Q: The target is a thioredoxin family protein from Phyllobacteriaceae: MVTRVSRRELLKRSGAFAACALALPCGATASDVAPPPLVAVAEPVEAPAIDLADIEGNMHATADYRGKVVVVSFWAAWCAPCRRELPSLARLKRNLPFDRFAILAINLGDGPDRIRDFLSRIDHEGLVIVGDERTVLAKPWNVYGLPVSYAVDPAGQIRFSALGALEWDAATVRDQLFSLAV

The starting nanobody, numbered sequentially along its chain, is: QVQLQESGGGLVQAGGSLRLSCAASGRTFSFYMMGWFRKAPGKEREFVAAILPEDGSTYYADSVKGRFAFSRDNAKNTVYLQMNSLKPEDTAVYYCVALLFGSPDNLGADYFDYWGQGTQVTVSS

Backbone model:
């Protein structure tokens, strides 16, 4: 809930209007800068444990991903913004080096048949789809709305978060994720 | 943390109507699946109805389908169960329930993390 500063606060900082605009257009004020799609967390913390099966029955544990940048993305079948963003996550996955990056798409609350029915209507190629039918990950991961995603560094620390849907295959997102890879 | 408070229970003649309300405290109400269970003397808790997160779909037990209507008002953090054509066998304590990110795959009583204290509904013959 970083509310943007008031208009009056911006005007005070732009009180040197004439000095700012003498040689250049005043289009480079702070109000024109788009926020980054992934938000850096103030205090990196150890990512909560994951120990769940994907929809194909393969187990996924947090320790399996040390050494990789991991995007952990939470979704549900009823979530319309989740439906819109998942194809971009799939495109991102296909464009990332598999040996340094992983994406876990964690479904909260749906059973396997509902998950498969949902996925049959969208591009999800390459995504690991983990089922959390009992929603056990929601509280440890501080998931209280959807979609929400976290970027975990190779040491297992949460470094970025995203509240709400993204275009995951955008260059700015990829640049932020690559900044975590060593 | 969610606290749930039911209201609107009472005594009503068979064939009558009653509207139950459940007010929820806390943020992110729109992401909770809300539901109703009921417990009659000598019986196990029984699923009555559920409504998916946001303004999602509703689900009903066969015994109440067509007679009960479940709705949510996310701006007021409140759900309503309109109960029409009430029968003596609808007599029970009705419990409001909630599960964050619930789905129709989570309608068993053991899935729900939050339970209200219950409101008595009595239908006289």

A: All structures and binding outcomes here are computer predictions, not measurements.

Q: True or false: the binder mutations F31S and L99K together are predicted to favor binding.

A: True, and this becomes the baseline. In CDR1, F31 lay against target W78 and G145, whereas S31 hydrogen-bonds to the backbone of target Y144. In CDR3, L99 only grazed target T135, while K99 hydrogen-bonds to it and to the backbone of target R134, despite the like charge. These loops may suit polar partners, but the pose also shifts, and neither mutation can be credited alone.

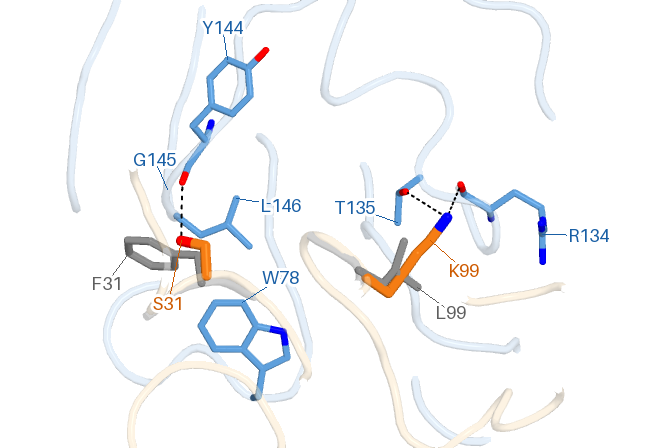
F31S and L99K near target W78, R134, T135 and Y144, with old side chains gray, new ones orange and target residues blue. In every panel, a dashed line is a polar contact in that particular model; the text follows the consensus of the predictions, so the two can differ.

Q: What is the predicted outcome of F101L with S103F, both in CDR3?

A: Greatly impaired binding, so the baseline stays. F101 nestled among target W78, L108, A138 and V143 through L146; the smaller leucine reaches only W78, V143 and L146. F103 rests on target R114 but lacks serine's hydrogen bond to target D110. Either loss could matter.

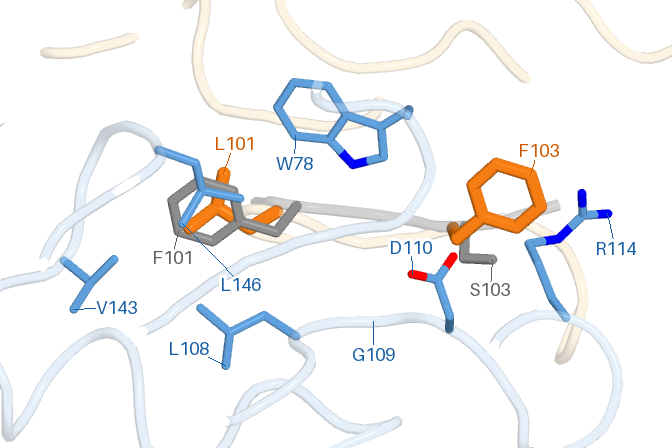
F101L and S103F with target W78, L108, D110, R114, V143 and L146.

Q: True or false: S103D with D105N would boost predicted affinity.

A: False; it falls sharply, and the pair is dropped. No reliable pose emerges, so only the old contacts offer clues. Aspartate at 103 would put a negative charge beside target D110, and asparagine at 105 cannot keep the salt bridge to target R114.

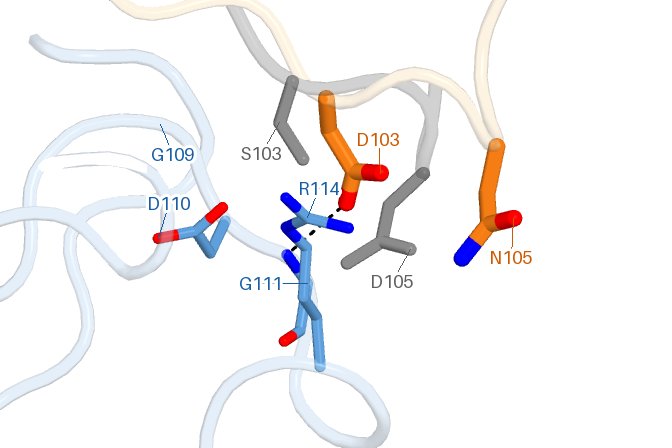
S103D and D105N with target G109, D110, G111 and R114.

Q: Suppose I'm considering ordering L100M. Is it expected to bind better or worse than the baseline?

A: About the same, so leucine stays. Both side chains lie against target Y144, suggesting that one flexible hydrophobic residue can stand in for the other at this CDR3 position.

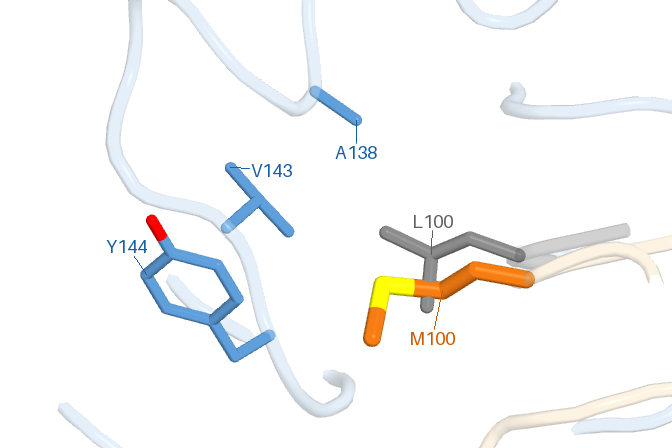
L100M with target A138, V143 and Y144.

Q: True or false: L100K with Y111F is predicted to favor binding.

A: False; it strongly disfavors it and is not kept. K100 still touches target Y144 but brings a charge to a hydrophobic contact. In CDR3, Y111 hydrogen-bonded to the backbone of target G109 and E133; F111 lacks the hydroxyl and leans on target R134 instead. This trial cannot separate the two effects.

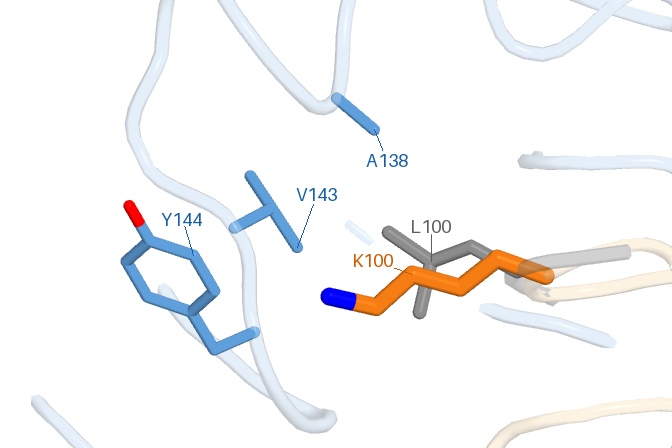
L100K with target A138, V143 and Y144.

Q: How would you characterise Y111F alone?

A: Predicted binding is essentially unchanged, and the baseline stands. The ring again settles on target R134, and binder N106 gains a hydrogen bond to target E133. The hydroxyl seems dispensable, which points to L100K, alone or in combination, as the previous trial's problem.

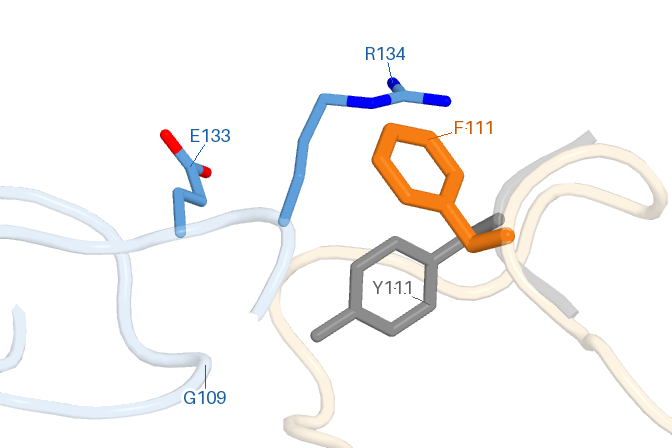
Y111F with target G109, E133 and R134.

Q: True or false: S103G with Y111S would raise predicted affinity.

A: False; it drops steeply, and both are discarded. The model finds no dependable pose. Glycine removes the hydroxyl that bonded to target D110 and may loosen CDR3, while serine removes the ring that Y111F preserved. Either could be responsible.

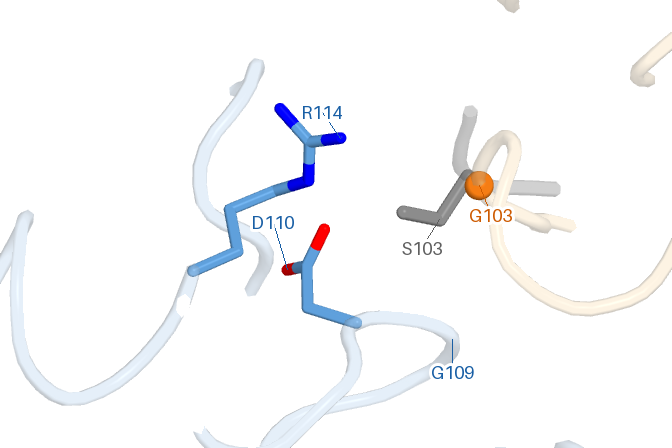
S103G with target G109, D110 and R114.

Q: If I ordered L100R, should I expect better or worse binding?

A: Worse, by the prediction, so leucine remains. Arginine still meets target Y144, and binder T28 even gains a hydrogen bond to that residue's backbone, so lost contacts are not the explanation. Taken with methionine and lysine, this suggests that position 100 tolerates positive charge poorly.

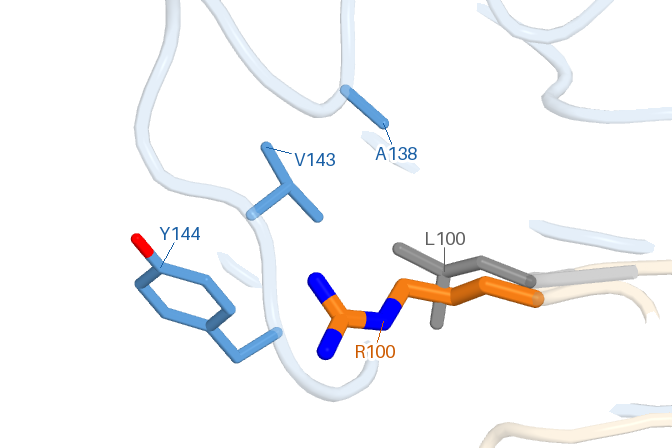
L100R with target A138, V143 and Y144.

Q: True or false: D105E with Y111T would favor binding in the model.

A: False; it heavily disfavors binding, leaving the baseline in place and no trustworthy pose. D105 reached both target R114 and the backbone of target G111. Glutamate keeps the charge but may be too long for that arrangement, and threonine removes the ring at binder position 111. Their shares are unknown.

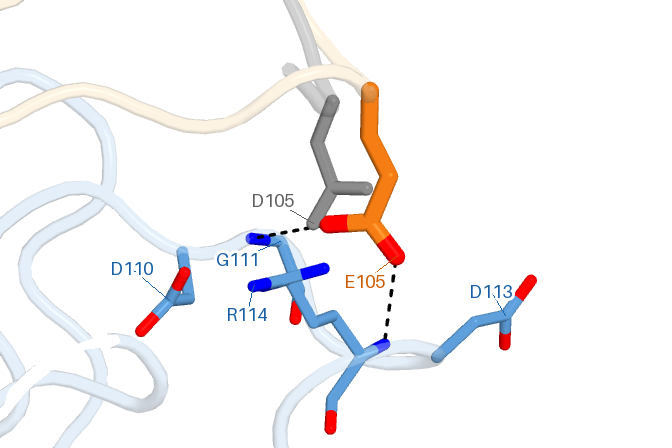
D105E with target D110, G111, D113 and R114.

Q: Characterise the predicted outcome of T28G with Y114D.

A: Improved binding, giving a new baseline. In CDR1, T28 rested on target Y144; G28 hardly touches it, but neighboring binder R27 gains a hydrogen bond to target N142. Binder Y114, in CDR3, had no lasting contact, while D114 just brushes target K139. Glycine may let CDR1 settle differently, and aspartate may complement the lysine's charge, but neither is tested alone.

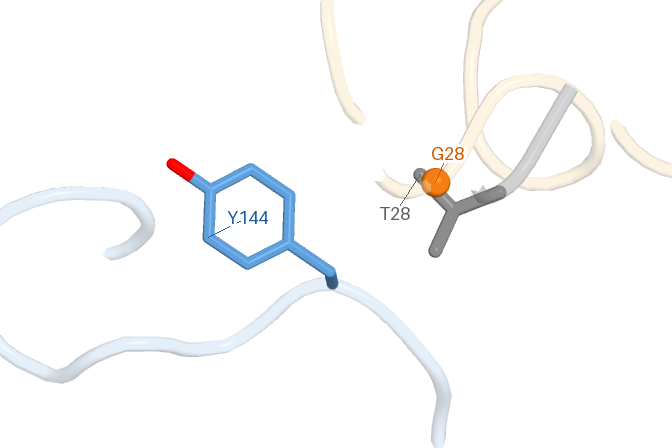
T28G with target Y144.

Q: True or false: N106Y would increase predicted affinity.

A: False; it goes down, and asparagine is retained. N106, in CDR3, only skimmed target R134. Tyrosine lies against target G111 and E133 and hydrogen-bonds to E133, yet binder L100 loses target A138 and K139, and binder S103 loses its packing on target G109. The bulky ring may gain its contacts by displacing the rest of the loop.

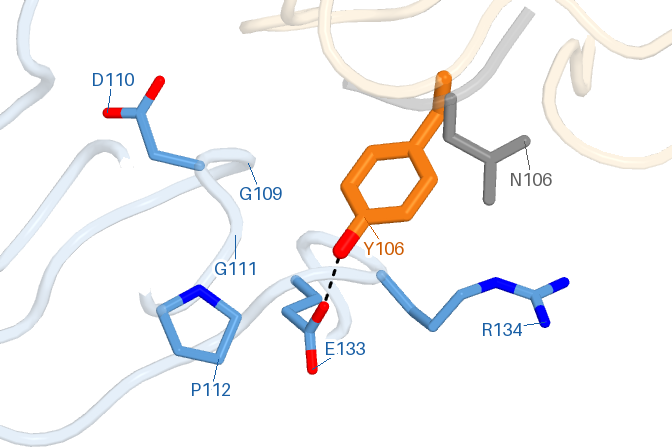
N106Y with target G109, G111, E133 and R134.

Q: Would an R27G variant be expected to bind better or worse?

A: Worse, so arginine stays. Binder R27 hydrogen-bonded to target N142 and lay along Y144, while glycine makes no persistent contact. The long side chain with its polar tip apparently helps secure CDR1.

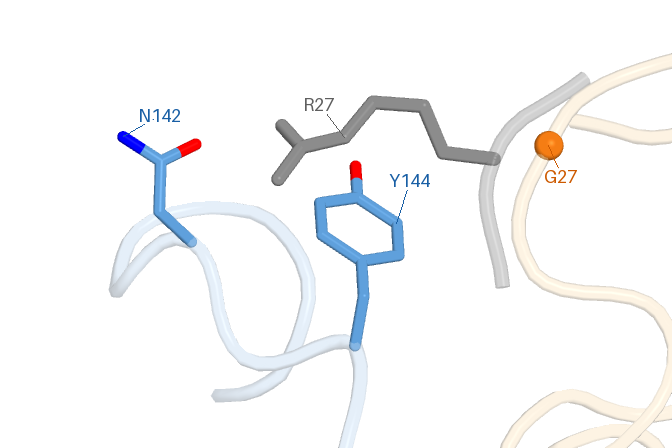
R27G with target N142 and Y144.

Q: True or false: K99R with G102W, both in CDR3, is predicted to favor binding.

A: False; it disfavors binding by a wide margin and is set aside. R99 bonds to the backbone of target G109, abandoning lysine's contacts with R134 and T135. W102 packs against and backbone-bonds to target W78, which glycine scarcely reached. Meanwhile, binder R27 and S31 lose their hold on target N142 and Y144, so the combined bulk may pull CDR1 away.

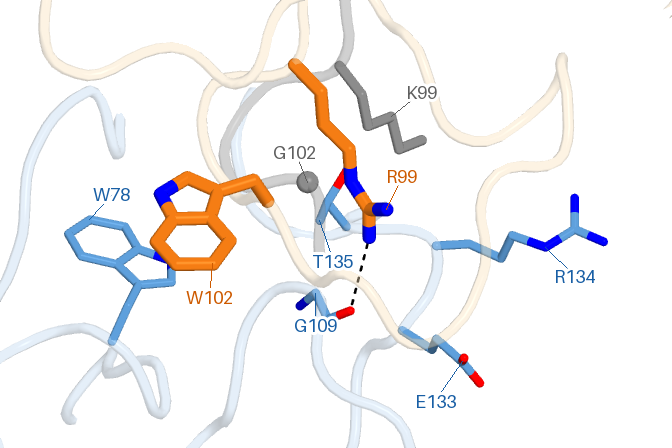
K99R and G102W with target W78, G109, R134 and T135.

Q: What binding outcome is predicted for F101W?

A: Impaired binding, so phenylalanine is kept. Tryptophan retains most of the hydrophobic contacts and adds a hydrogen bond to the backbone of target V143, but loses A138. Binder P53, K99 and P104 also lose packing on target W78, T135 and R114, respectively. The larger ring probably fits only by disturbing its surroundings.

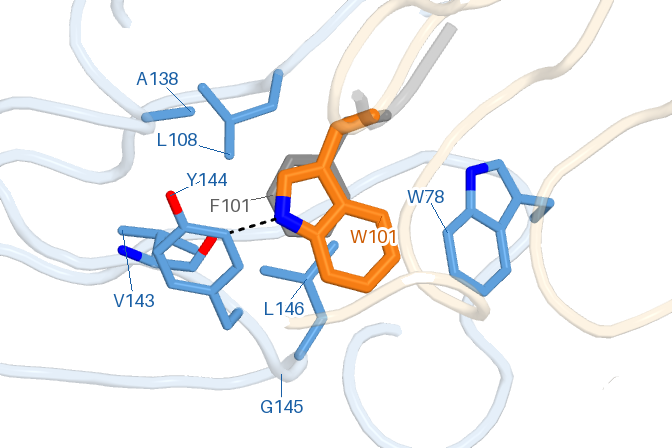
F101W with target W78, L108, A138, V143, Y144 and L146.

Q: True or false: L52I would boost predicted affinity.

A: True; it rises, and this becomes the baseline. In CDR2, L52 had no stable target contact, and I52 only grazes target W78. The contacts do not really explain the gain, though branching closer to the backbone might help shape the loop.

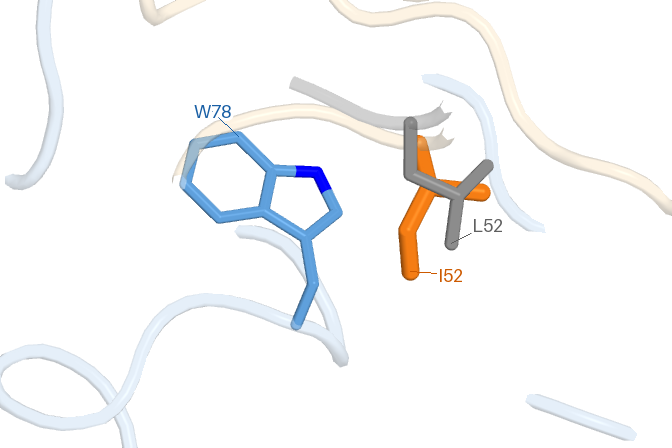
L52I with target W78.

Q: If I ordered P53E with L100I, would the prediction be better or worse?

A: Far worse, with no credible pose, so neither is adopted. Binder P53 sat against target W78, and glutamate replaces that rigid, nonpolar ring with a flexible charge. Binder L100 lay against target K139 and Y144, with its backbone bonded to T135; isoleucine's different branching might upset that fit. The cause remains unresolved.

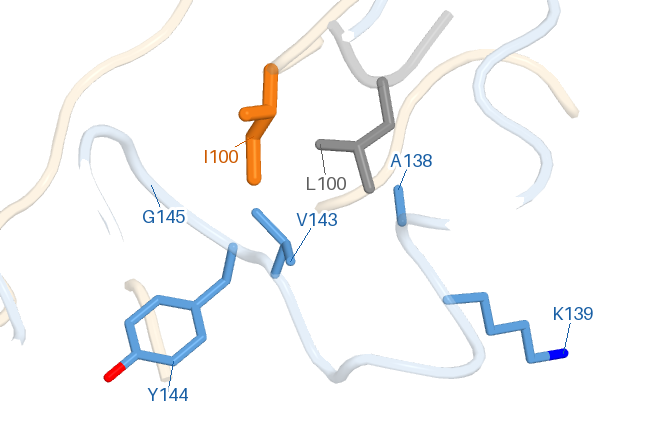
L100I with target A138, K139, V143 and Y144.

Q: Which design comes out best overall?

A: The one carrying T28G, F31S, L52I, L99K and Y114D. It has a confidently modelled interface and is predicted to bind far better than the start: QVQLQESGGGLVQAGGSLRLSCAASGRGFSSYMMGWFRKAPGKEREFVAAIIPEDGSTYYADSVKGRFAFSRDNAKNTVYLQMNSLKPEDTAVYYCVAKLFGSPDNLGADYFDDWGQGTQVTVSS

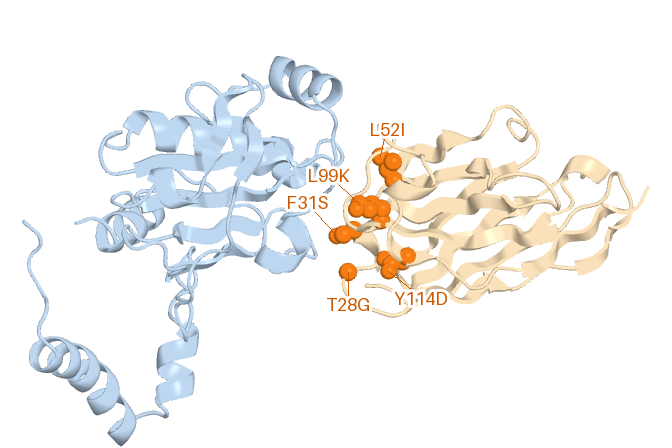
The final complex, with the target pale blue, the binder pale orange and side chains that differ from the start as orange spheres.

Q: What does this target want from a binder?

A: The predictions favor phenylalanine at binder position 101, filling the hydrophobic patch around target W78, L108, V143 and L146. Beside it, they favor an uncharged leucine or methionine at 100 against target Y144, while binder P53 and E54 rest on W78.

Around that core they favor polar contacts: binder R27 to target N142, S31 to the Y144 backbone, K99 to the R134 backbone, S103 to target D110, and D105 to target R114. Of these, only R27 is tested alone. Binder position 111 accepts tyrosine or phenylalanine against target R134. Isoleucine at 52 is favored, as is G28 paired with D114, despite little direct contact.

The predictions argue against positive charge at 100, removing the side chain at 27, and extra bulk at 101 or 106, where new contacts come at the expense of existing ones.